Biochemist: The target is SMODS-associated and fused to various effectors domain-containing protein, possibly just one domain of it: MEDMKESWGRKVSPVFVLEVGRPIVSSAASQLGESEKDLTVLSVPRTITETEIPKIAAKAYKMIMELGRGGETVTVILSGPLALAFELGQAIGLSHVNIVLYQFTSGKYFKVPPLTREDLFR

The starting nanobody, numbered sequentially along the chain: QVKLQQSGGGLVQPGGSLRLSCAASESINRNYIMGWYRQAPGNQRELVATISSGGRIEYADSVKGRFTISRDNAKNTVYLQMNNLEPGDTAVYYCNLKDERNWDTDEDYWGQGTQVTVSS

This is the structural model for those sequences.
Amino acid sequence: MEDMKESWGRKVSPVFVLEVGRPIVSSAASQLGESEKDLTVLSVPRTITETEIPKIAAKAYKMIMELGRGGETVTVILSGPLALAFELGQAIGLSHVNIVLYQFTSGKYFKVPPLTREDLFR
Amino acid sequence: QVKLQQSGGGLVQPGGSLRLSCAASESINRNYIMGWYRQAPGNQRELVATISSGGRIEYADSVKGRFTISRDNAKNTVYLQMNNLEPGDTAVYYCNLKDERNWDTDEDYWGQGTQVTVSS
């Protein structure tokens, strides 16, 4: 009850979900206290080929750029091949858009701390 | 299934203004692109204006500076404000909603159409 009120009243940050193969939209929405209709989703409910990976990554990138146009931080939740996530990460790294990444672990989504310059250099 | 109900339109003198509205029957998900198209007799349907869920707006060159697209997410409604109307704007105007959530399929919804006639 309170989580739903807080999510509804805190609906400033857009959420992007990339689901390839495994359906994750319902669980992501539930844990974030969001309605599924309030998430921006790219869904490929099947196994994908290697030649599709860069095409899907490019589409996901464009959707994320659009969500972050106003300088808003975009929450990103991913499910799919590791190569897809990697290529999308490379594209985002070339952009000015800020993201918050969630990782699915043992039935729950956890916020991944941002990688910092300090983490890279002692 | 999403239904689009249009309103507005009608007969107006050159230089006049009209405002078109298009209301969706249910809450629009965040994967949408909504827009306005028009079709004059004997012509192909042409793009007038679009607005994406992220707020990106595009206009046809022929209407830039005269038409303004906007939305009210609370009312699930998109608007087209048409100023300085010309006889060449006479057409049936269609609201469109495109849902690009599924990679393999597009869902495309159209309103019933609204006649706009610009005549002295």

Structural biologist: The structures and outcomes here are all computed, not measured.

Biochemist: What happens with p.Asn31Ser, p.Ser53Asp and p.Gly55Leu in the nanobody?

Structural biologist: In CDR1, Asn31 lies against target Thr40 and hydrogen-bonds to the Val41 backbone. In CDR2, Ser53 grazes target Glu66, and the Gly55 backbone bonds to target Arg69. The mutant comes out far behind in the prediction, with no reliable pose. Serine may be too short to stand in for Asn31.

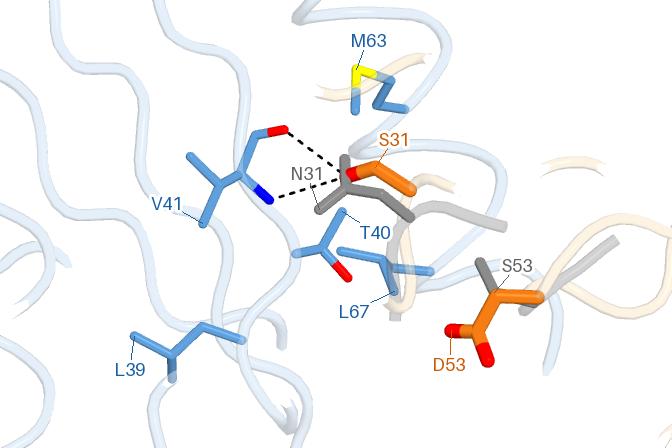
Replacements p.Asn31Ser and p.Ser53Asp near target Thr40, Val41 and Leu67, with old side chains gray, new ones orange and target residues blue. Dashes in these pictures mark polar contacts in a single prediction; only those that persist from model to model count as bonds in the text.

Biochemist: And p.Asn29Glu, p.Asn31Ser, p.Arg56Tyr and p.Asn102Gly?

Structural biologist: Besides Asn31's strand contacts, Asn29 rests on target Lys37, Arg56 brushes target Glu66 and Arg69, and Asn102 skims target Ser43 and Pro45. The prediction puts this far behind, without a settled complex. Ser31 recurs, making it a suspect.

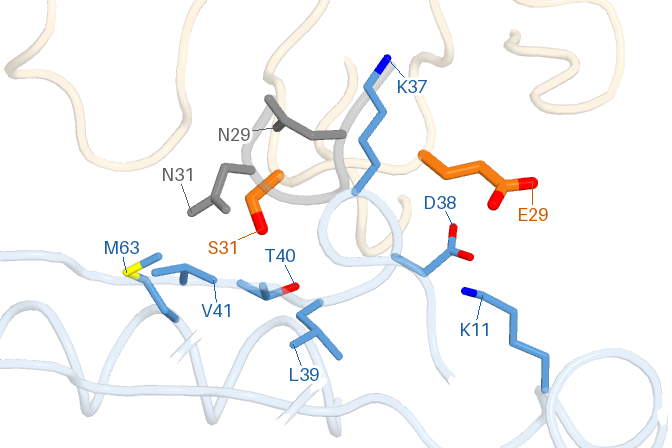
Replacements p.Asn31Ser and p.Asn29Glu, overlaid on the parent's pose, near target Lys37, Thr40 and Val41.

Biochemist: What about p.Glu26Leu, p.Gly55Phe, p.Arg56Lys and p.Asp104Trp?

Structural biologist: Glu26 has no steady partner, Gly55 and Arg56 meet target Arg69, and CDR3's Asp104 forms a salt bridge with target Arg46. This falls far behind, and its placement is uncertain. Losing that charge pair or glycine's flexibility could matter.

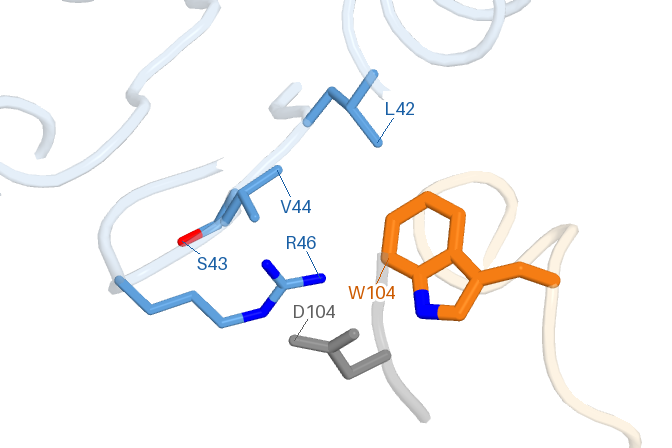
Replacement p.Asp104Trp, overlaid on the parent's pose, near target Val44 and Arg46.

Biochemist: How do p.Ile28Asn and p.Arg101Tyr fare?

Structural biologist: Ile28 only brushes target Lys37, while Arg101 lies on target Val41 and pairs backbones with Ser43. The mutant lands far behind, lacking a dependable pose. A rigid ring may fit that strand less well than flexible arginine.

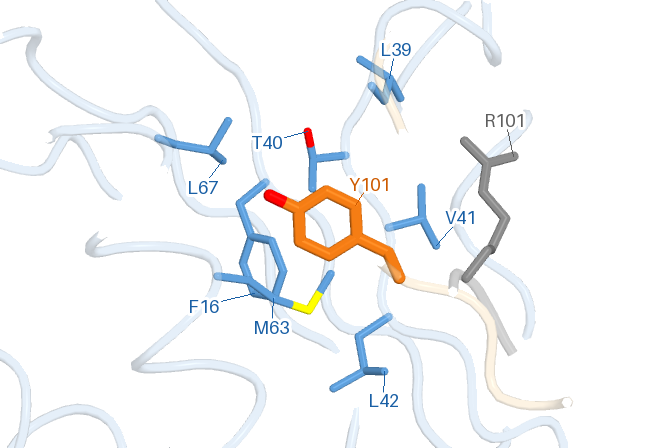
Replacement p.Arg101Tyr, overlaid on the parent's pose, near target Val41 and Leu42.

Biochemist: And p.Ser52Phe with p.Ser53Gly?

Structural biologist: Ser52 hydrogen-bonds to Glu66 on a target helix, which Ser53 grazes. The pair comes out far ahead in the prediction and becomes the parent. Phe52 leans on Glu66, Gly53 makes no steady contact, and the nanobody's Arg56 now salt-bridges Glu66 and lies along Arg69, despite their like charges. The ring may cover more surface while glycine lets the loop settle.

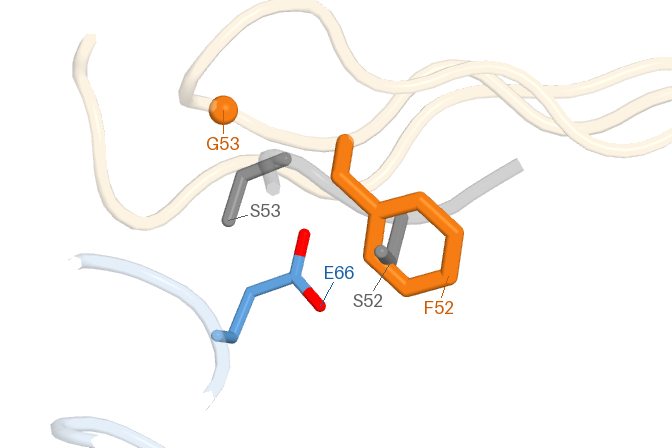
Replacements p.Ser52Phe and p.Ser53Gly beside target Glu66.

Biochemist: What of p.Arg56His, p.Glu58Asp and p.Trp103Phe?

Structural biologist: Arg56 has those new contacts, and Glu58 has no steady one. Trp103 nestles among target Leu42, Val44, Lys55, Ile56 and Lys59, pairing backbones with Ser43. This comes out ahead, and all three carry forward. Phe103 keeps those contacts, and His56 touches Glu66 and Arg69 and hydrogen-bonds to target Glu72. Arg69 also gains a salt bridge from Asp58 and a bond from the nanobody's Ile57 backbone. Offering Arg69 an opposite charge instead of a like one probably helps.

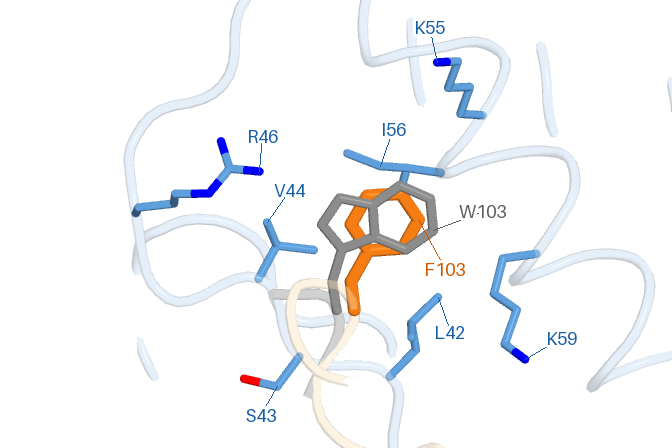
Replacement p.Trp103Phe among target Leu42, Val44, Lys55, Ile56 and Lys59.

Biochemist: How about p.Arg30Gly, p.Ile57Ala and p.Glu100Thr?

Structural biologist: Arg30 pairs backbones with target Lys37 and rests on Asp38, Ile57 bonds to target Arg69, and Glu100 salt-bridges target Lys59. The mutant drops far behind, with no trustworthy pose. Glycine at 30 might loosen CDR1.

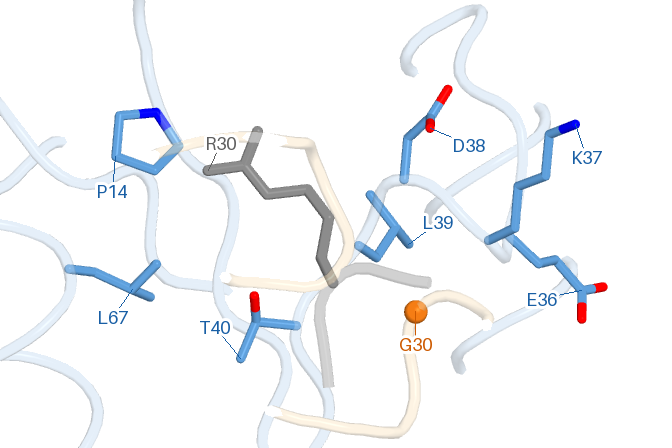
Replacement p.Arg30Gly near target Lys37 and Asp38.

Biochemist: And p.Asn29His, p.Arg30Thr, p.Gly53Ser and p.Asp58Asn?

Structural biologist: Asn29 and Arg30 meet target Lys37, Gly53 skims target Trp8, and Asp58 pairs with target Arg69. The prediction leaves this far behind. His29 still touches Lys37, Thr30 adds bonds to the target backbone, and Ser53 grazes target Thr40 and Leu67. But the pose shifts, Asn58 loses Arg69, and the bonds from His56 and Ile57 disappear. CDR2's losses probably outweigh CDR1's gains.

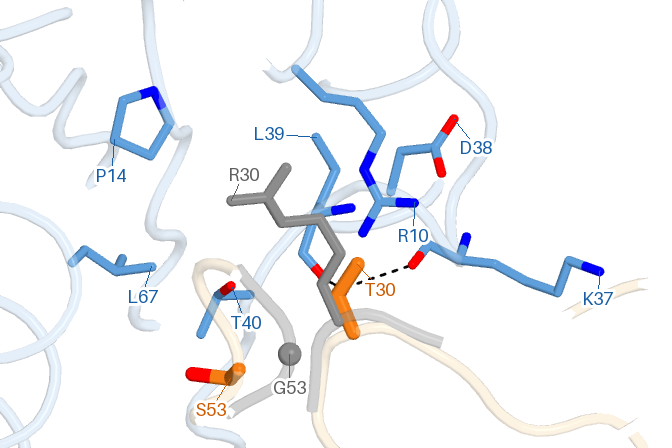
Replacements p.Arg30Thr and p.Gly53Ser near target Lys37, Leu39, Thr40 and Leu67.

Biochemist: What do p.Phe52Thr and p.His56Arg do?

Structural biologist: Both original residues lie against target Glu66, and His56 also reaches Arg69 and Glu72. The mutant comes out behind. Thr52 scarcely reaches Glu66. Arg56 salt-bridges it but brings positive charge beside Arg69, which loses Ile57 and Asp58 as partners. Both reduced coverage and repulsion may contribute.

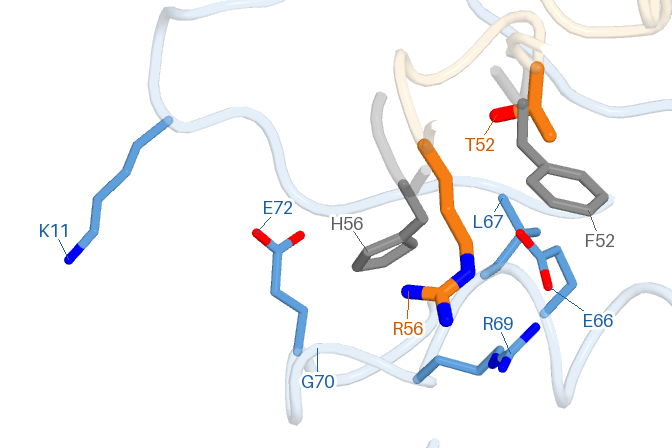
Replacements p.His56Arg and p.Phe52Thr near target Glu66, Arg69 and Glu72.

Biochemist: And p.Arg30Gln, p.Glu100Ser, p.Arg101Gln and p.Phe103Tyr?

Structural biologist: Arg30 holds target Lys37, Glu100 pairs with target Lys59, Arg101 follows the target strand, and Phe103 sits between strand and helix. Together the replacements fall far behind, leaving no credible pose. Tyrosine's hydroxyl may suit that largely nonpolar pocket poorly, though nothing isolates it.

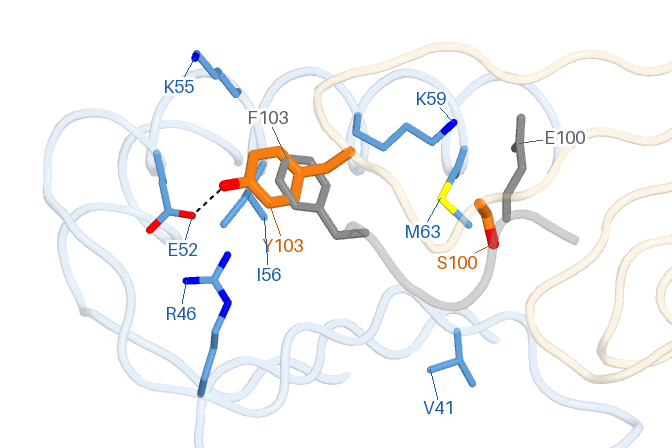
Replacements p.Phe103Tyr and p.Glu100Ser near target Lys55, Ile56 and Lys59.

Biochemist: What about p.His56Asp with p.Asp104Tyr?

Structural biologist: His56 spans target Glu66, Arg69 and Glu72, while Asp104 pairs with target Arg46, close to the like-charged Glu52. This ends up far behind. Asp56 salt-bridges Arg69 but sits near negative Glu66, and Ile57's bond goes. Tyr104 covers target Val44 and Arg46 and hydrogen-bonds to Glu52, which may not repay the lost salt bridge.

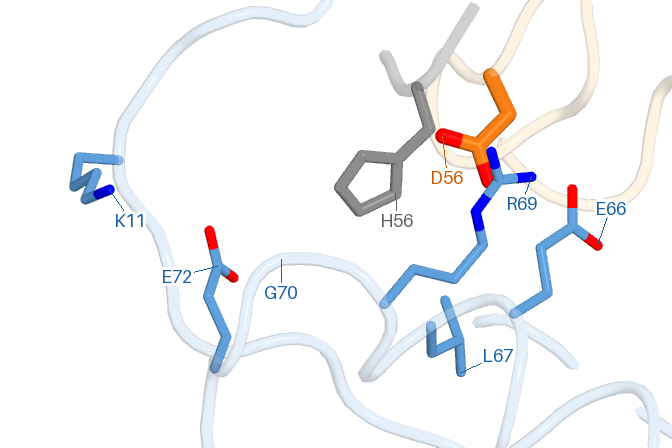
Replacement p.His56Asp near target Glu66, Arg69 and Glu72.

Biochemist: And p.Tyr32Asp, p.Phe52Thr, p.His56Tyr and p.Glu100Ile?

Structural biologist: Tyr32 has no steady contact, Phe52 and His56 share target Glu66, and Glu100 pairs with target Lys59. The prediction places this far behind. Asp32 stays unengaged, Thr52 and Ile100 touch only lightly, and Tyr56 keeps just target Arg69, which loses Ile57 and Asp58. That unravelling of CDR2 is a plausible cause.

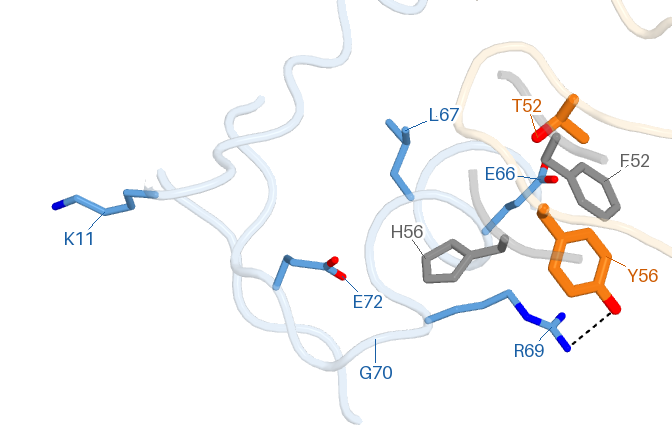
Replacements p.His56Tyr and p.Phe52Thr near target Glu66, Arg69 and Glu72.

Biochemist: How do p.Gly55Ser, p.Asn102Gly and p.Phe103Met compare?

Structural biologist: Gly55 now has no steady partner, Asn102 skims target Ser43 and Pro45, and Phe103 occupies its pocket. They come out far behind, with no well-defined complex. The pocket may prefer a ring, or either loop may have changed shape.

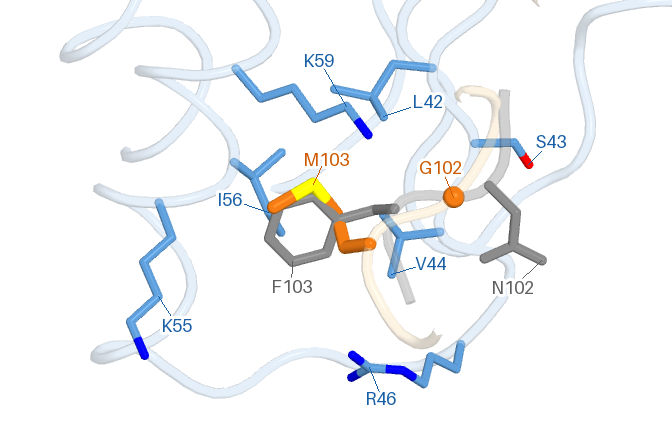
Replacements p.Phe103Met and p.Asn102Gly near target Leu42, Ser43, Val44 and Ile56.

Biochemist: And p.Arg30His, p.Phe52Thr and p.His56Arg?

Structural biologist: Arg30 meets target Lys37 and Asp38, and the other two share target Glu66. This lands far behind, whereas the latter pair alone was simply behind. His30 keeps those contacts and bonds to target Thr40, but the pose shifts. Thr52 only grazes Glu66, Arg56 no longer salt-bridges it, and target Arg69 again loses Ile57 and Asp58. The extra cost points to position 30.

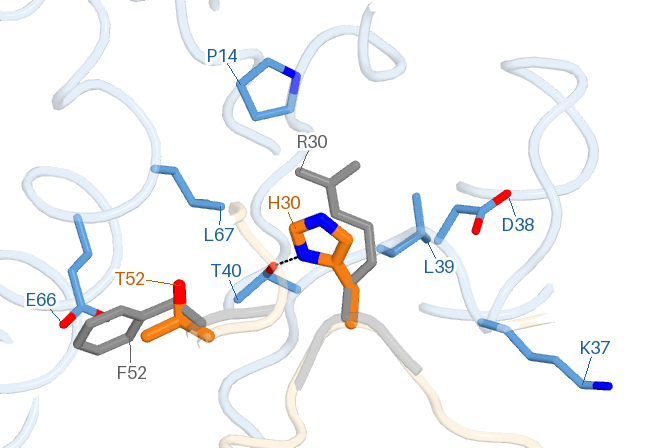
Replacements p.Arg30His and p.Phe52Thr near target Asp38, Thr40 and Glu66.

Biochemist: What about p.Gly54Val with p.Asp58Lys?

Structural biologist: Gly54 brushes target Ser7, Trp8 and Arg10, and Asp58 pairs with target Arg69. The mutant comes out behind. Val54 gains a nonpolar contact with target Leu67. Lys58 salt-bridges target Glu66 but crowds the like-charged Arg69, so the charge reversal seems the likelier cost.

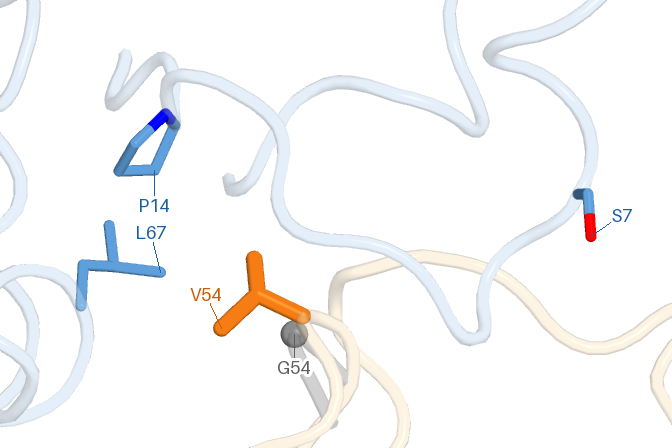
Replacement p.Gly54Val near target Ser7, Pro14 and Leu67.

Biochemist: And p.Ile28Leu, p.Gly54Ile, p.Glu100Thr and p.Glu107Ile?

Structural biologist: Ile28 grazes target Lys37, Gly54 skims target Trp8 and its neighbours, Glu100 pairs with target Lys59, and Glu107 has no steady partner. This comes out ahead and becomes the parent. Leu28 rests on Trp8, while Ile54 pairs backbones with target Gly9 and contacts Val12, Pro14 and Leu67. Arg30 gains a salt bridge to target Asp38. Thr100 touches lightly and Ile107 stays unengaged. The added nonpolar contact probably helps, and the Lys59 salt bridge appears dispensable.

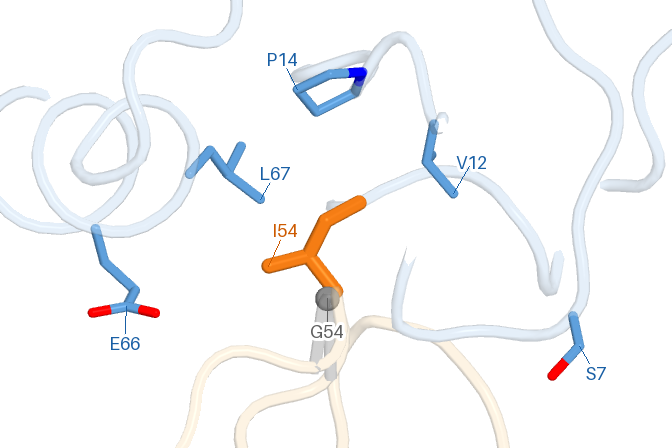
Replacement p.Gly54Ile near target Val12, Pro14 and Leu67.

Biochemist: What of p.Arg30Ala, p.Asn31Leu, p.His56Lys and p.Phe103Thr?

Structural biologist: Arg30 now spans target Trp8 and Lys37 through Thr40, Asn31 bonds to target Val41, His56 to target Glu66 and Glu72, and Phe103 occupies its pocket. The mutant falls far behind, with no convincing pose, perhaps because all three loops lose anchors.

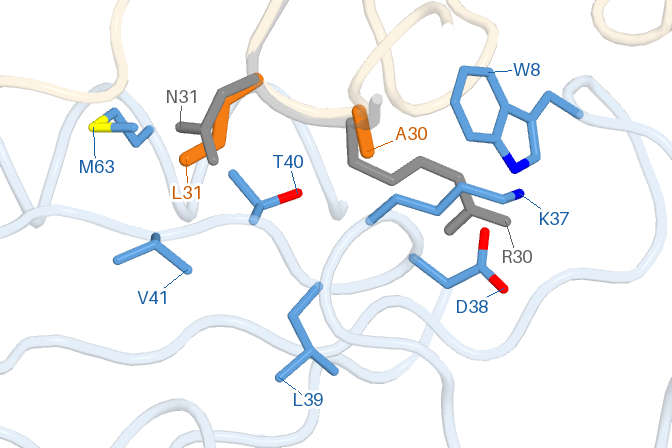
Replacements p.Arg30Ala and p.Asn31Leu, overlaid on the parent's pose, near target Trp8, Asp38 and Val41.

Biochemist: Which design is best overall?

Structural biologist: The current parent, far ahead of the start, with a confidently predicted interface. It carries p.Ile28Leu, p.Ser52Phe, p.Ser53Gly, p.Gly54Ile, p.Arg56His, p.Glu58Asp, p.Glu100Thr, p.Trp103Phe and p.Glu107Ile.

Its sequence is: QVKLQQSGGGLVQPGGSLRLSCAASESLNRNYIMGWYRQAPGNQRELVATIFGIGHIDYADSVKGRFTISRDNAKNTVYLQMNNLEPGDTAVYYCNLKDTRNFDTDIDYWGQGTQVTVSS

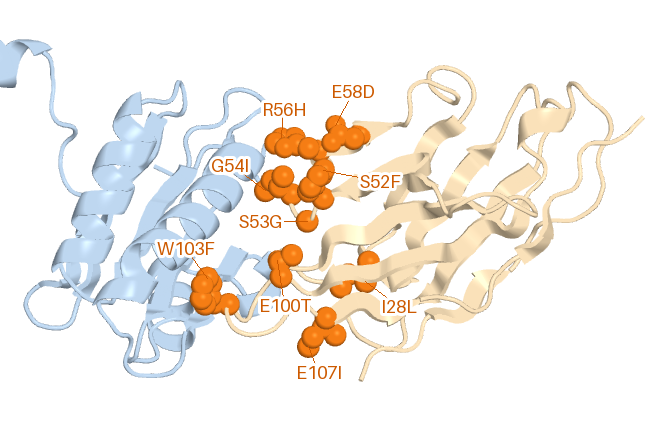
The whole final complex, target pale blue and nanobody pale orange, with side chains that differ from the start as orange spheres.

Biochemist: So what does this target want from a binder?

Structural biologist: The predictions favor contacts from all three loops, though replacements came in groups, so individual preferences are inferences. In CDR1, they favor Arg30 and Asn31 along target Lys37 through Val41, with Leu28 on Trp8. In CDR2, they favor a ring at 52 over target Glu66, a nonpolar side chain at 54 against target Val12, Pro14 and Leu67, histidine at 56 among the mixed charges, and aspartate at 58 facing target Arg69. In CDR3, they favor Arg101 along the target strand, phenylalanine or tryptophan at 103 between strand and helix, and Asp104 facing target Arg46.

They disfavor positive charge beside target Arg69, negative charge at 56, shrinking Phe52, and replacing Arg30, Asn31 or Gly55. New hydrogen bonds or salt bridges seem a poor trade when they disturb CDR2's hold on Arg69.